# A two-helix minibinder on a clostridial ferritin-like protein

The surface covered by this binder was a mostly helical face of a ferritin-like domain-containing protein from Clostridia. It combined exposed aromatic and aliphatic side chains with scattered charges and a short loop. The binder, 71 residues long, laid two helices across it.

Target sequence: MDEKQVVQTLSWFYSLELGQVDLYNAQSHQVEDIYLKKALQRIAVIEQQHVDNMAAEIKKRGYNPSPVGDILGPFIARITGSVVGYAGPIAILRTDIAVEEKAMRDYKDFILKSGHDEHLFDLLWSNLLDEDFHTAWFANKLRELEKNQGKLHPGFVRH

Starting binder sequence: DEEEREEEAFRLFLEKIEKRQELRKKLEKKLRKALKKSRKSRKAGDGDPTKKVLRKLLDEFDELSKEFRDE

A model of the two together, with the target as the first chain:
Amino acid sequence: MDEKQVVQTLSWFYSLELGQVDLYNAQSHQVEDIYLKKALQRIAVIEQQHVDNMAAEIKKRGYNPSPVGDILGPFIARITGSVVGYAGPIAILRTDIAVEEKAMRDYKDFILKSGHDEHLFDLLWSNLLDEDFHTAWFANKLRELEKNQGKLHPGFVRH
Amino acid sequence: DEEEREEEAFRLFLEKIEKRQELRKKLEKKLRKALKKSRKSRKAGDGDPTKKVLRKLLDEFDELSKEFRDE
Repeated sequence: MDEKQVVQTLSWFYSLELGQVDLYNAQSHQVEDIYLKKALQRIAVIEQQHVDNMAAEIKKRGYNPSPVGDILGPFIARITGSVVGYAGPIAILRTDIAVEEKAMRDYKDFILKSGHDEHLFDLLWSNLLDEDFHTAWFANKLRELEKNQGKLHPGFVRH
Repeated sequence: DEEEREEEAFRLFLEKIEKRQELRKKLEKKLRKALKKSRKSRKAGDGDPTKKVLRKLLDEFDELSKEFRDE
């Protein structure tokens, strides 16, 4: 990749990470499950660090960080389909896993195209590992909620 | 109560982070070795050995991530 292509790709990730910050913050205000709310807030802070790191790298290369558009909106619309309705914590977690997995795929592709640049690799690898941690947490939480939903009376107050 | 459930959830999250840090350390060690080796191959006129090394590393990352995510 040449320098212009690298900066264009960094700007793409800047926009993607901004979308993740907004998504996870918005979801945190919707959910009542305190564990999920706190995790979304903390993960949004980490995604803000990714935004800042992308902006810093763009500036270091002599450009101004600028969003290239809404990347996540169209993606989320596609994976949730045309059914507009109930959005509980399970639906939120499934959306978040898909978003994190998209981010991981995009980071891996950028690493493969630019991995000869050791500084850029260190930046991208660090962010990839964070997305992997987020995916794992969301997946584990989803599994717990789906298990509890299947066992409506496993020690809940309904007794 | 809410505070006890929050503390337990945070503790479980930290446990996942610790396991991930172990995987991260392992992969990072392999990465640094592989990049050093790929630079030597590049000077020898082989194709794009850095990209091959990165593909293998990312494949190993995927395998470890999938294994952890499934359990």

All structures here were predicted, and every effect on binding was computed from those models, not measured.

In the starting model, binder helix 1 ran from Y35 and K38 of the target, past W137 and L129, to F121 and E118. Helix 2 came back from the target's loop at G115 and H116, across L112, W125 and D132, and ended near R143. Each mutant was compared with its parent, the best design up to that point.

## The two ends of the binder

The predicted affinity of the A9G mutant came out about even with the parent's. A9, early in helix 1, had rested against the target's Y35, and glycine made no steady contact there. Binder R55 also lost touch with the target's L112. Neither contact seemed to count for much in this pose, and the alanine was kept.

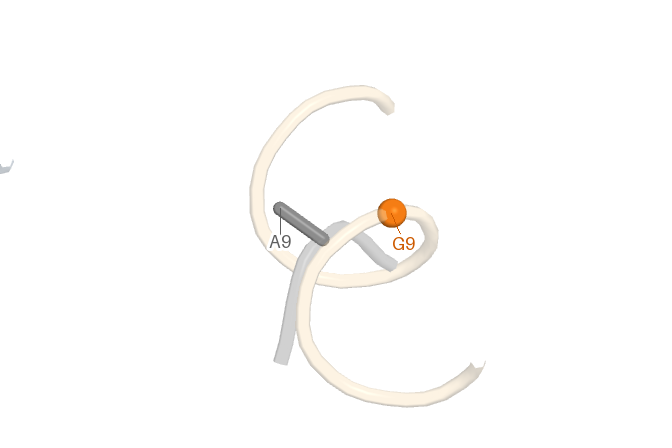
A9G, with the old binder laid onto the new pose, the old side chain in gray and the new residue in orange; target residues, blue in these close-ups, are too distant to be drawn here. In every panel, a dashed line is a polar contact in that particular model; the discussion ignores those that don't recur across predictions.

Carrying D70E, the binder was predicted to bind much like the parent. D70, at the end of helix 2, had only grazed the target's R143, and the longer glutamate found no lasting partner. The neighboring R69 lost its salt bridge to the target's D132, at no evident cost. The parent stayed as it was.

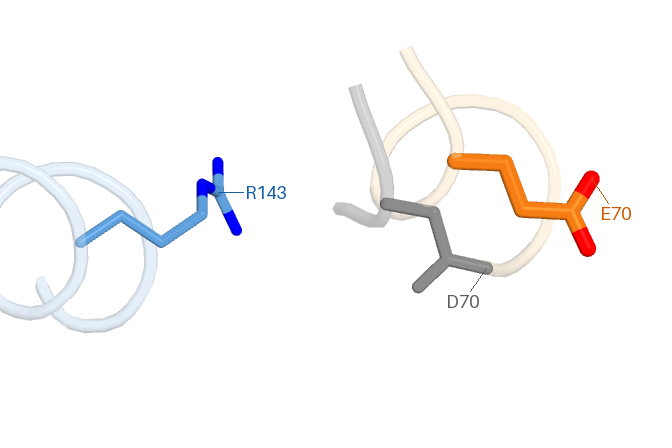
D70E beside R143 of the target.

## Along helix 2

For the double mutant L58F and F68T, modelled binding improved. Binder L58 had packed against the target's K108 and L112, and phenylalanine kept both while also reaching I111. A broad ring plausibly suited this patch of aliphatic side chains, which includes the stem of the lysine. At position 68, threonine touched the target's A136 just as phenylalanine had.

Elsewhere, binder L35 met the target's G115, L54 left G115 and F121, and R69 lost its bridge to D132. This mutant alone could not divide the credit between its replacements. Both were carried forward in the new parent.

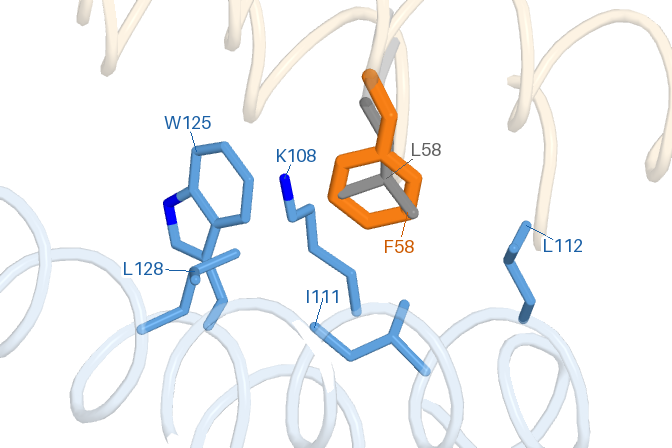
L58F among K108, I111, L112, W125 and L128 of the target.

Adding R69K made no real difference to predicted binding. Lysine did nearly what arginine had done near the end of helix 2, forming a salt bridge with the target's E101, lying against T135 and A139, and hydrogen bonding to R143 through the backbone. Either long, positive side chain apparently served. Arginine was retained.

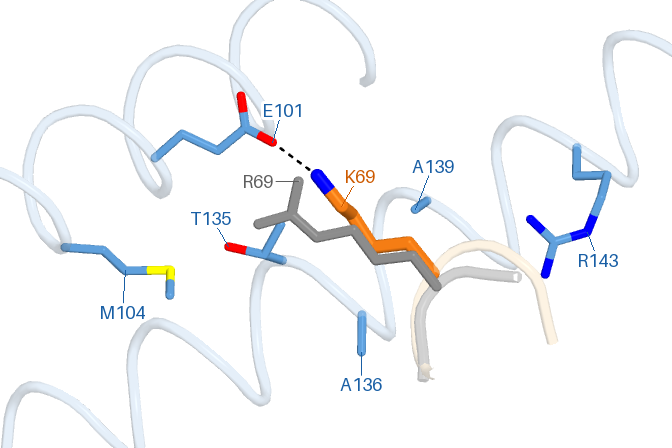
R69K with the target's E101, M104, T135, A136, A139 and R143.

## The middle of the interface

With R20Y, the computed result was a gain over the parent. Position 20, midway along helix 1, had formed a salt bridge with the target's D132 in the starting design, but in this parent the arginine had no steady partner. Neither did the tyrosine. The only new contact lay some way off, between binder F10 and the target's R42, so the contacts did not really explain the gain. This mutant became the parent.

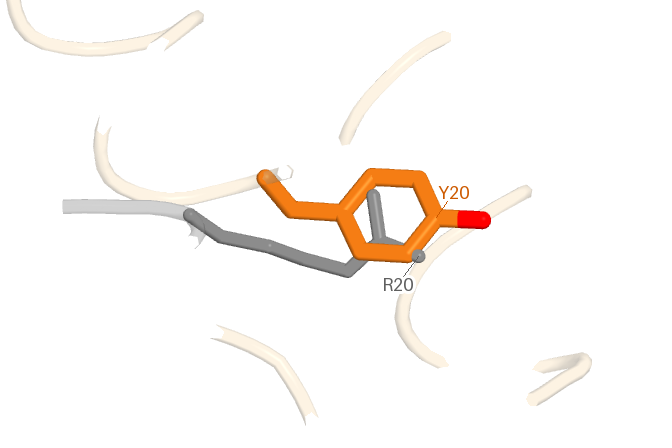
R20Y, with no target residue near enough to be drawn.

Once F61H and R69K were introduced together, the design became a much weaker binder in the prediction. F61, in the middle of helix 2, had sat against the target's M104, W125, L128, L129 and D132. Histidine gained a hydrogen bond to D132 but lost M104 and L128, while K69 paired with D132 instead of E101. The pose shifted, and binder E6, E7 and F10 lost their respective contacts with the target's Y35, R42 and W137.

Since R69K had been neutral in an earlier parent, I suspected the smaller, more polar ring at 61, although this mutant did not isolate it. Neither replacement was kept.

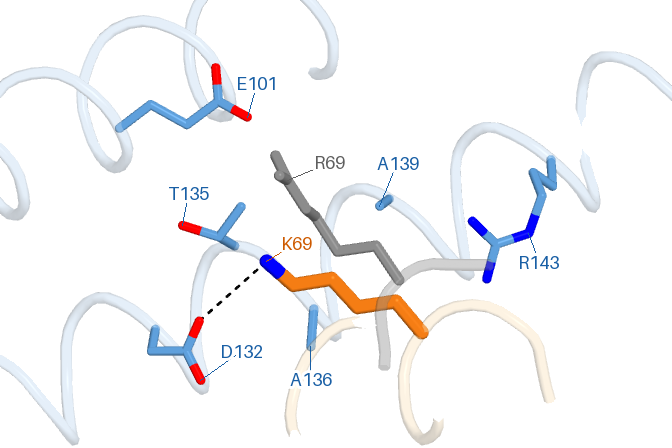
R69K, from the mutant that also carried F61H, with the target's E101, D132, T135, A136, A139 and R143.

The modelled affinity of the mutant with L14I and R24K was about level with the parent's. On helix 1, L14 had touched the target's F133, which isoleucine no longer did. Lysine at 24 preserved the salt bridge to the target's D132 but gave up arginine's packing against L129. Binder F61 also lost the target's M104, while K36 picked up E118. These conservative exchanges were tolerated together, but were not adopted.

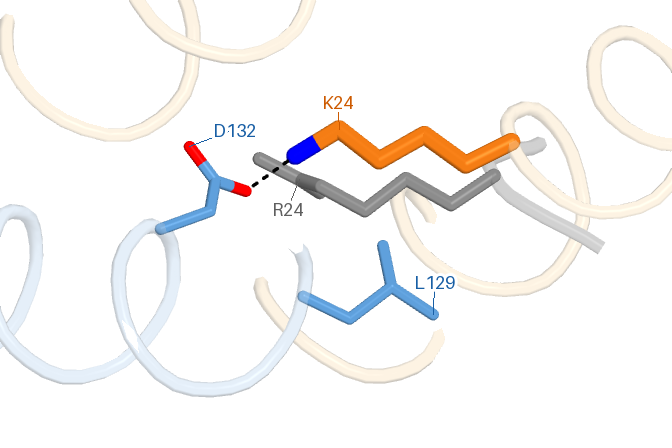
R24K next to L129 and D132 of the target.

## Along helix 1

Carrying E7Y and F13Y, the binder was expected to bind less well than the parent. E7 had formed a salt bridge with the target's R42, and the uncharged tyrosine made no steady contact. F13 had packed against the target's F133, A136, W137 and N140, of which Y13 kept only F133 and W137. The lost charge pair, a hydroxyl awkwardly placed on a largely nonpolar patch, or both could have been responsible. The pair was dropped.

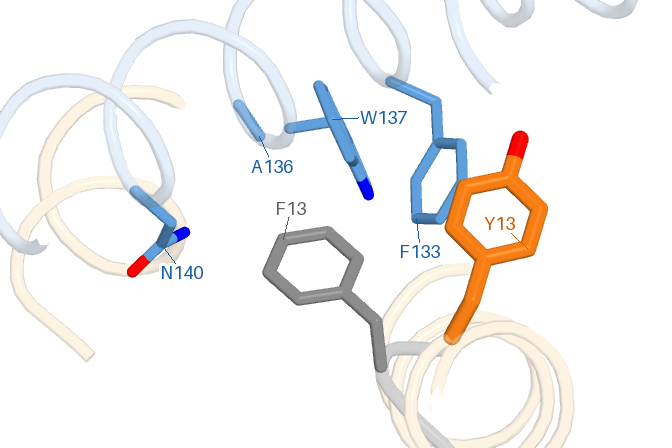
F13Y against the target's F133, A136, W137 and N140.

For the E28M mutant, predicted binding deteriorated sharply. Binder E28 had both leaned on the target's W125 and hydrogen bonded to it. Methionine kept the packing and extended it to L129, but could not substitute for the carboxylate as an acceptor. The start of helix 1 also rearranged, losing the contacts of E6, E7 and F10 with the target's Y35, R42 and W137. Extra hydrophobic contact apparently did not compensate, and glutamate stayed.

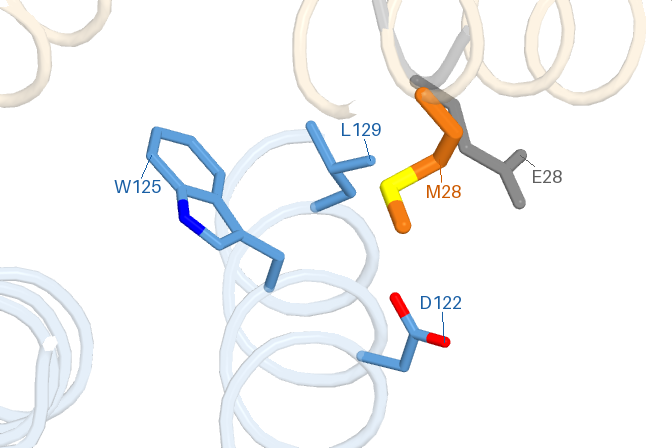
E28M near the target's D122, W125 and L129, with the old binder laid onto the new pose.

Adding E28P likewise made computed binding far weaker. Proline still touched the target's W125, but without the hydrogen bond. Binder Y20 gained a hydrogen bond to the target's D132, while E7 and F10 came away from R42, and F10 from W137. Proline tends to distort a helix, which may have contributed. The loss shared with methionine, however, was the bond to W125, suggesting that it helped to set this parent's pose. The parent was unchanged.

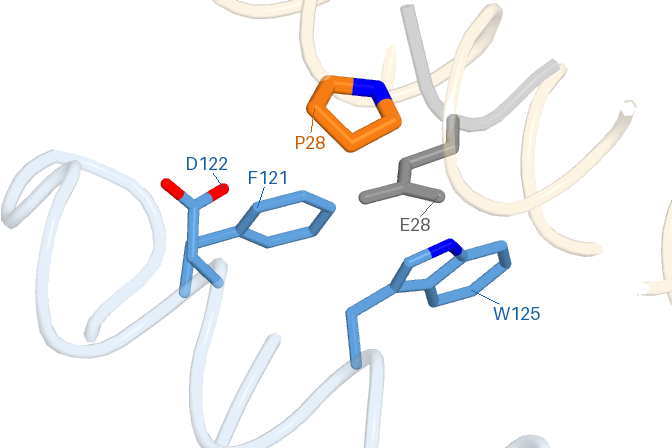
E28P near the target's F121, D122 and W125, with the old binder laid onto the new pose.

## Helix 2 revisited

With F61Y, the predicted result was a large loss relative to the parent. The replacement added only a hydroxyl, yet the ring lost the target's M104, L128 and D132, keeping just W125 and L129. Contacts near the start of helix 1 slipped as well. Histidine had also let go of M104 and L128, so I inferred that this site preferred a wholly nonpolar ring of phenylalanine's size. F61 was retained.

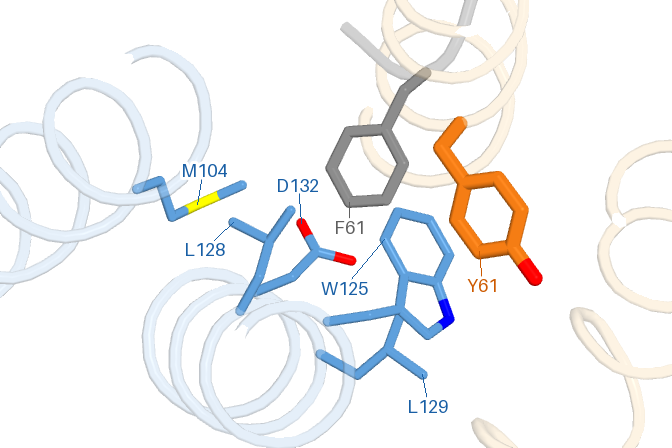
F61Y among the target's M104, W125, L128, L129 and D132.

Once F58L restored the original leucine, the design became a weaker binder in the model. Leucine held on to the target's K108 and L112 but no longer reached I111, and the start of helix 1 again changed partners. Because T68 stayed in place, this reversion isolated position 58 and supported the idea that the larger ring had contributed to the earlier gain. Phenylalanine stayed.

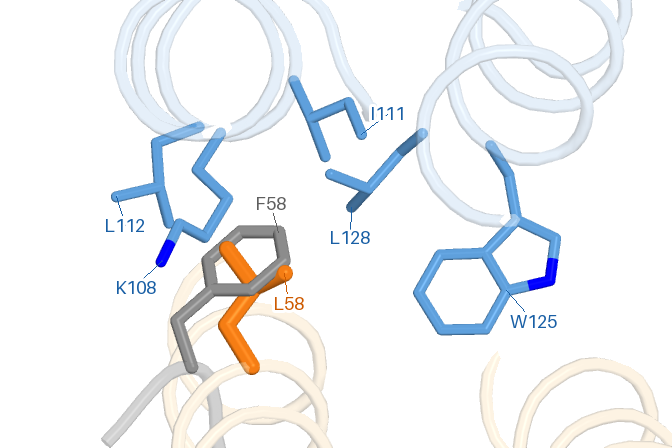
F58L with the target's K108, I111, L112, W125 and L128.

The predicted affinity of the D70E mutant, now made in the current parent, came out behind. Aspartate and glutamate both merely brushed the target's R143. The differences lay at the start of helix 1, where E6, E7 and F10 lost the target's Y35, R42 and W137. The same replacement had been neutral before, and nothing local explained the loss. It was not kept.

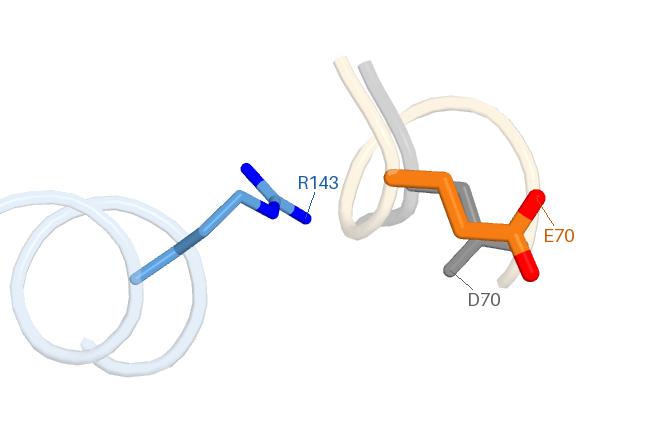
D70E in the later parent, beside the target's R143.

## Helix 1 and the connecting loop

Carrying E7M, the binder was predicted to bind worse than the parent. The salt bridge to the target's R42 disappeared, methionine found nothing in its place, and no other contact changed. This suggested that the charge pair was useful in this pose, and that E7Y could have accounted for at least part of the earlier loss. E7 remained.

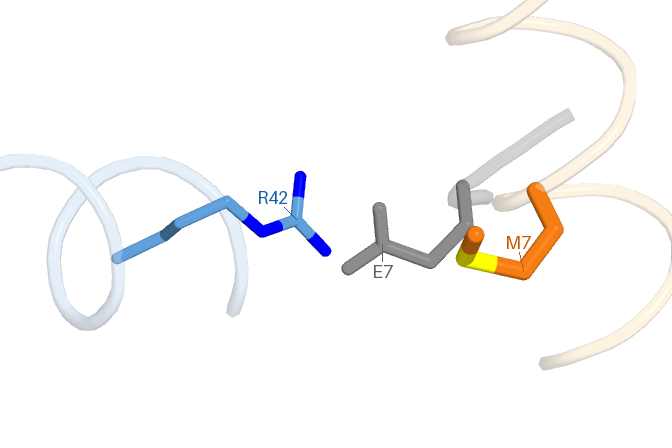
E7M and the target's R42, with the old binder laid onto the new pose.

For the mutant with F10K and L35V, modelled binding declined. Binder F10 had packed against the target's A39, R42 and W137, whereas lysine made no steady contact, and E7 lost its salt bridge too. Farther along the helix, V35 kept leucine's contacts with the target's G115 and F121 and added E118. Swapping a ring for a positive charge beside an arginine looked the likelier cause, but the replacements were not separated. Both were discarded.

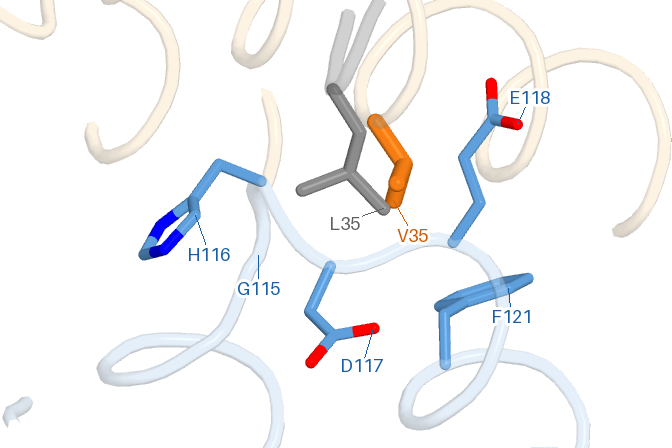
L35V beside the target's G115, H116, D117, E118 and F121.

Adding R42Y to the binder made predicted binding tighter. The binder's own R42, in the loop between its helices, had no steady target contact. Tyrosine packed against the target's H116, a reasonable partner for an aromatic ring.

The pose also shifted. Binder E6 formed a salt bridge with the target's K38, E8 hydrogen bonded to Y35, and A9 met K38, while the contacts of E6 with Y35, E7 with R42 and F10 with W137 were lost. Those same losses had accompanied several poorer mutants, so they could not by themselves decide an outcome. The gain may have come from the loop contact, the new seating or both. R42Y was kept.

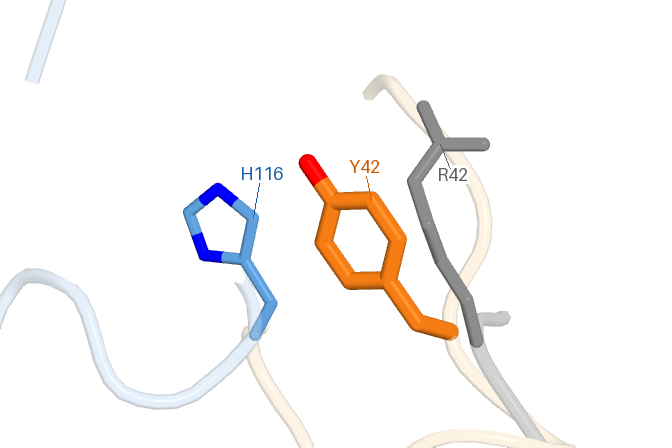
R42Y against the target's H116, with the old binder laid onto the new pose.

## What the target wants from a binder

The best design carried R20Y, R42Y, L58F and F68T. Its modelled interface was confident, and its predicted binding was far better than that of the starting design.

Final binder sequence: DEEEREEEAFRLFLEKIEKYQELRKKLEKKLRKALKKSRKSYKAGDGDPTKKVLRKLFDEFDELSKETRDE

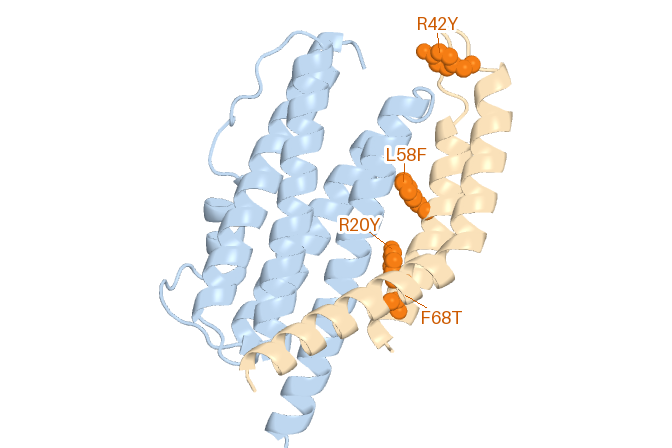
The whole final complex, with the target in pale blue, the binder in pale orange and the side chains that differ from the start as orange spheres.

The predictions favored nonpolar rings on helix 2, with binder F61 against the target's M104, W125, L128 and L129, and F58 against K108, I111 and L112. On helix 1, F13 covered the target's F133 and W137, and F10 lay on R42. Tyrosine was favored at binder position 42, against the target's H116, and at 20, where in the final pose it packed on L129 and F133 and hydrogen bonded to D132.

Complementary charges surrounded this core. Binder R24, R32 and R69 paired with the target's D132, D122 and E101, and binder E6 and D62 with K38 and K108. Lysine was tolerated at 24 and 69.

The models argued against a polar ring at 61, a return to leucine at 58 and, less certainly, lysine at 10 or tyrosine at 13. They also favored keeping glutamate at 7 and 28, although those preferences came from the preceding pose, and neither residue held a steady target contact in the final one.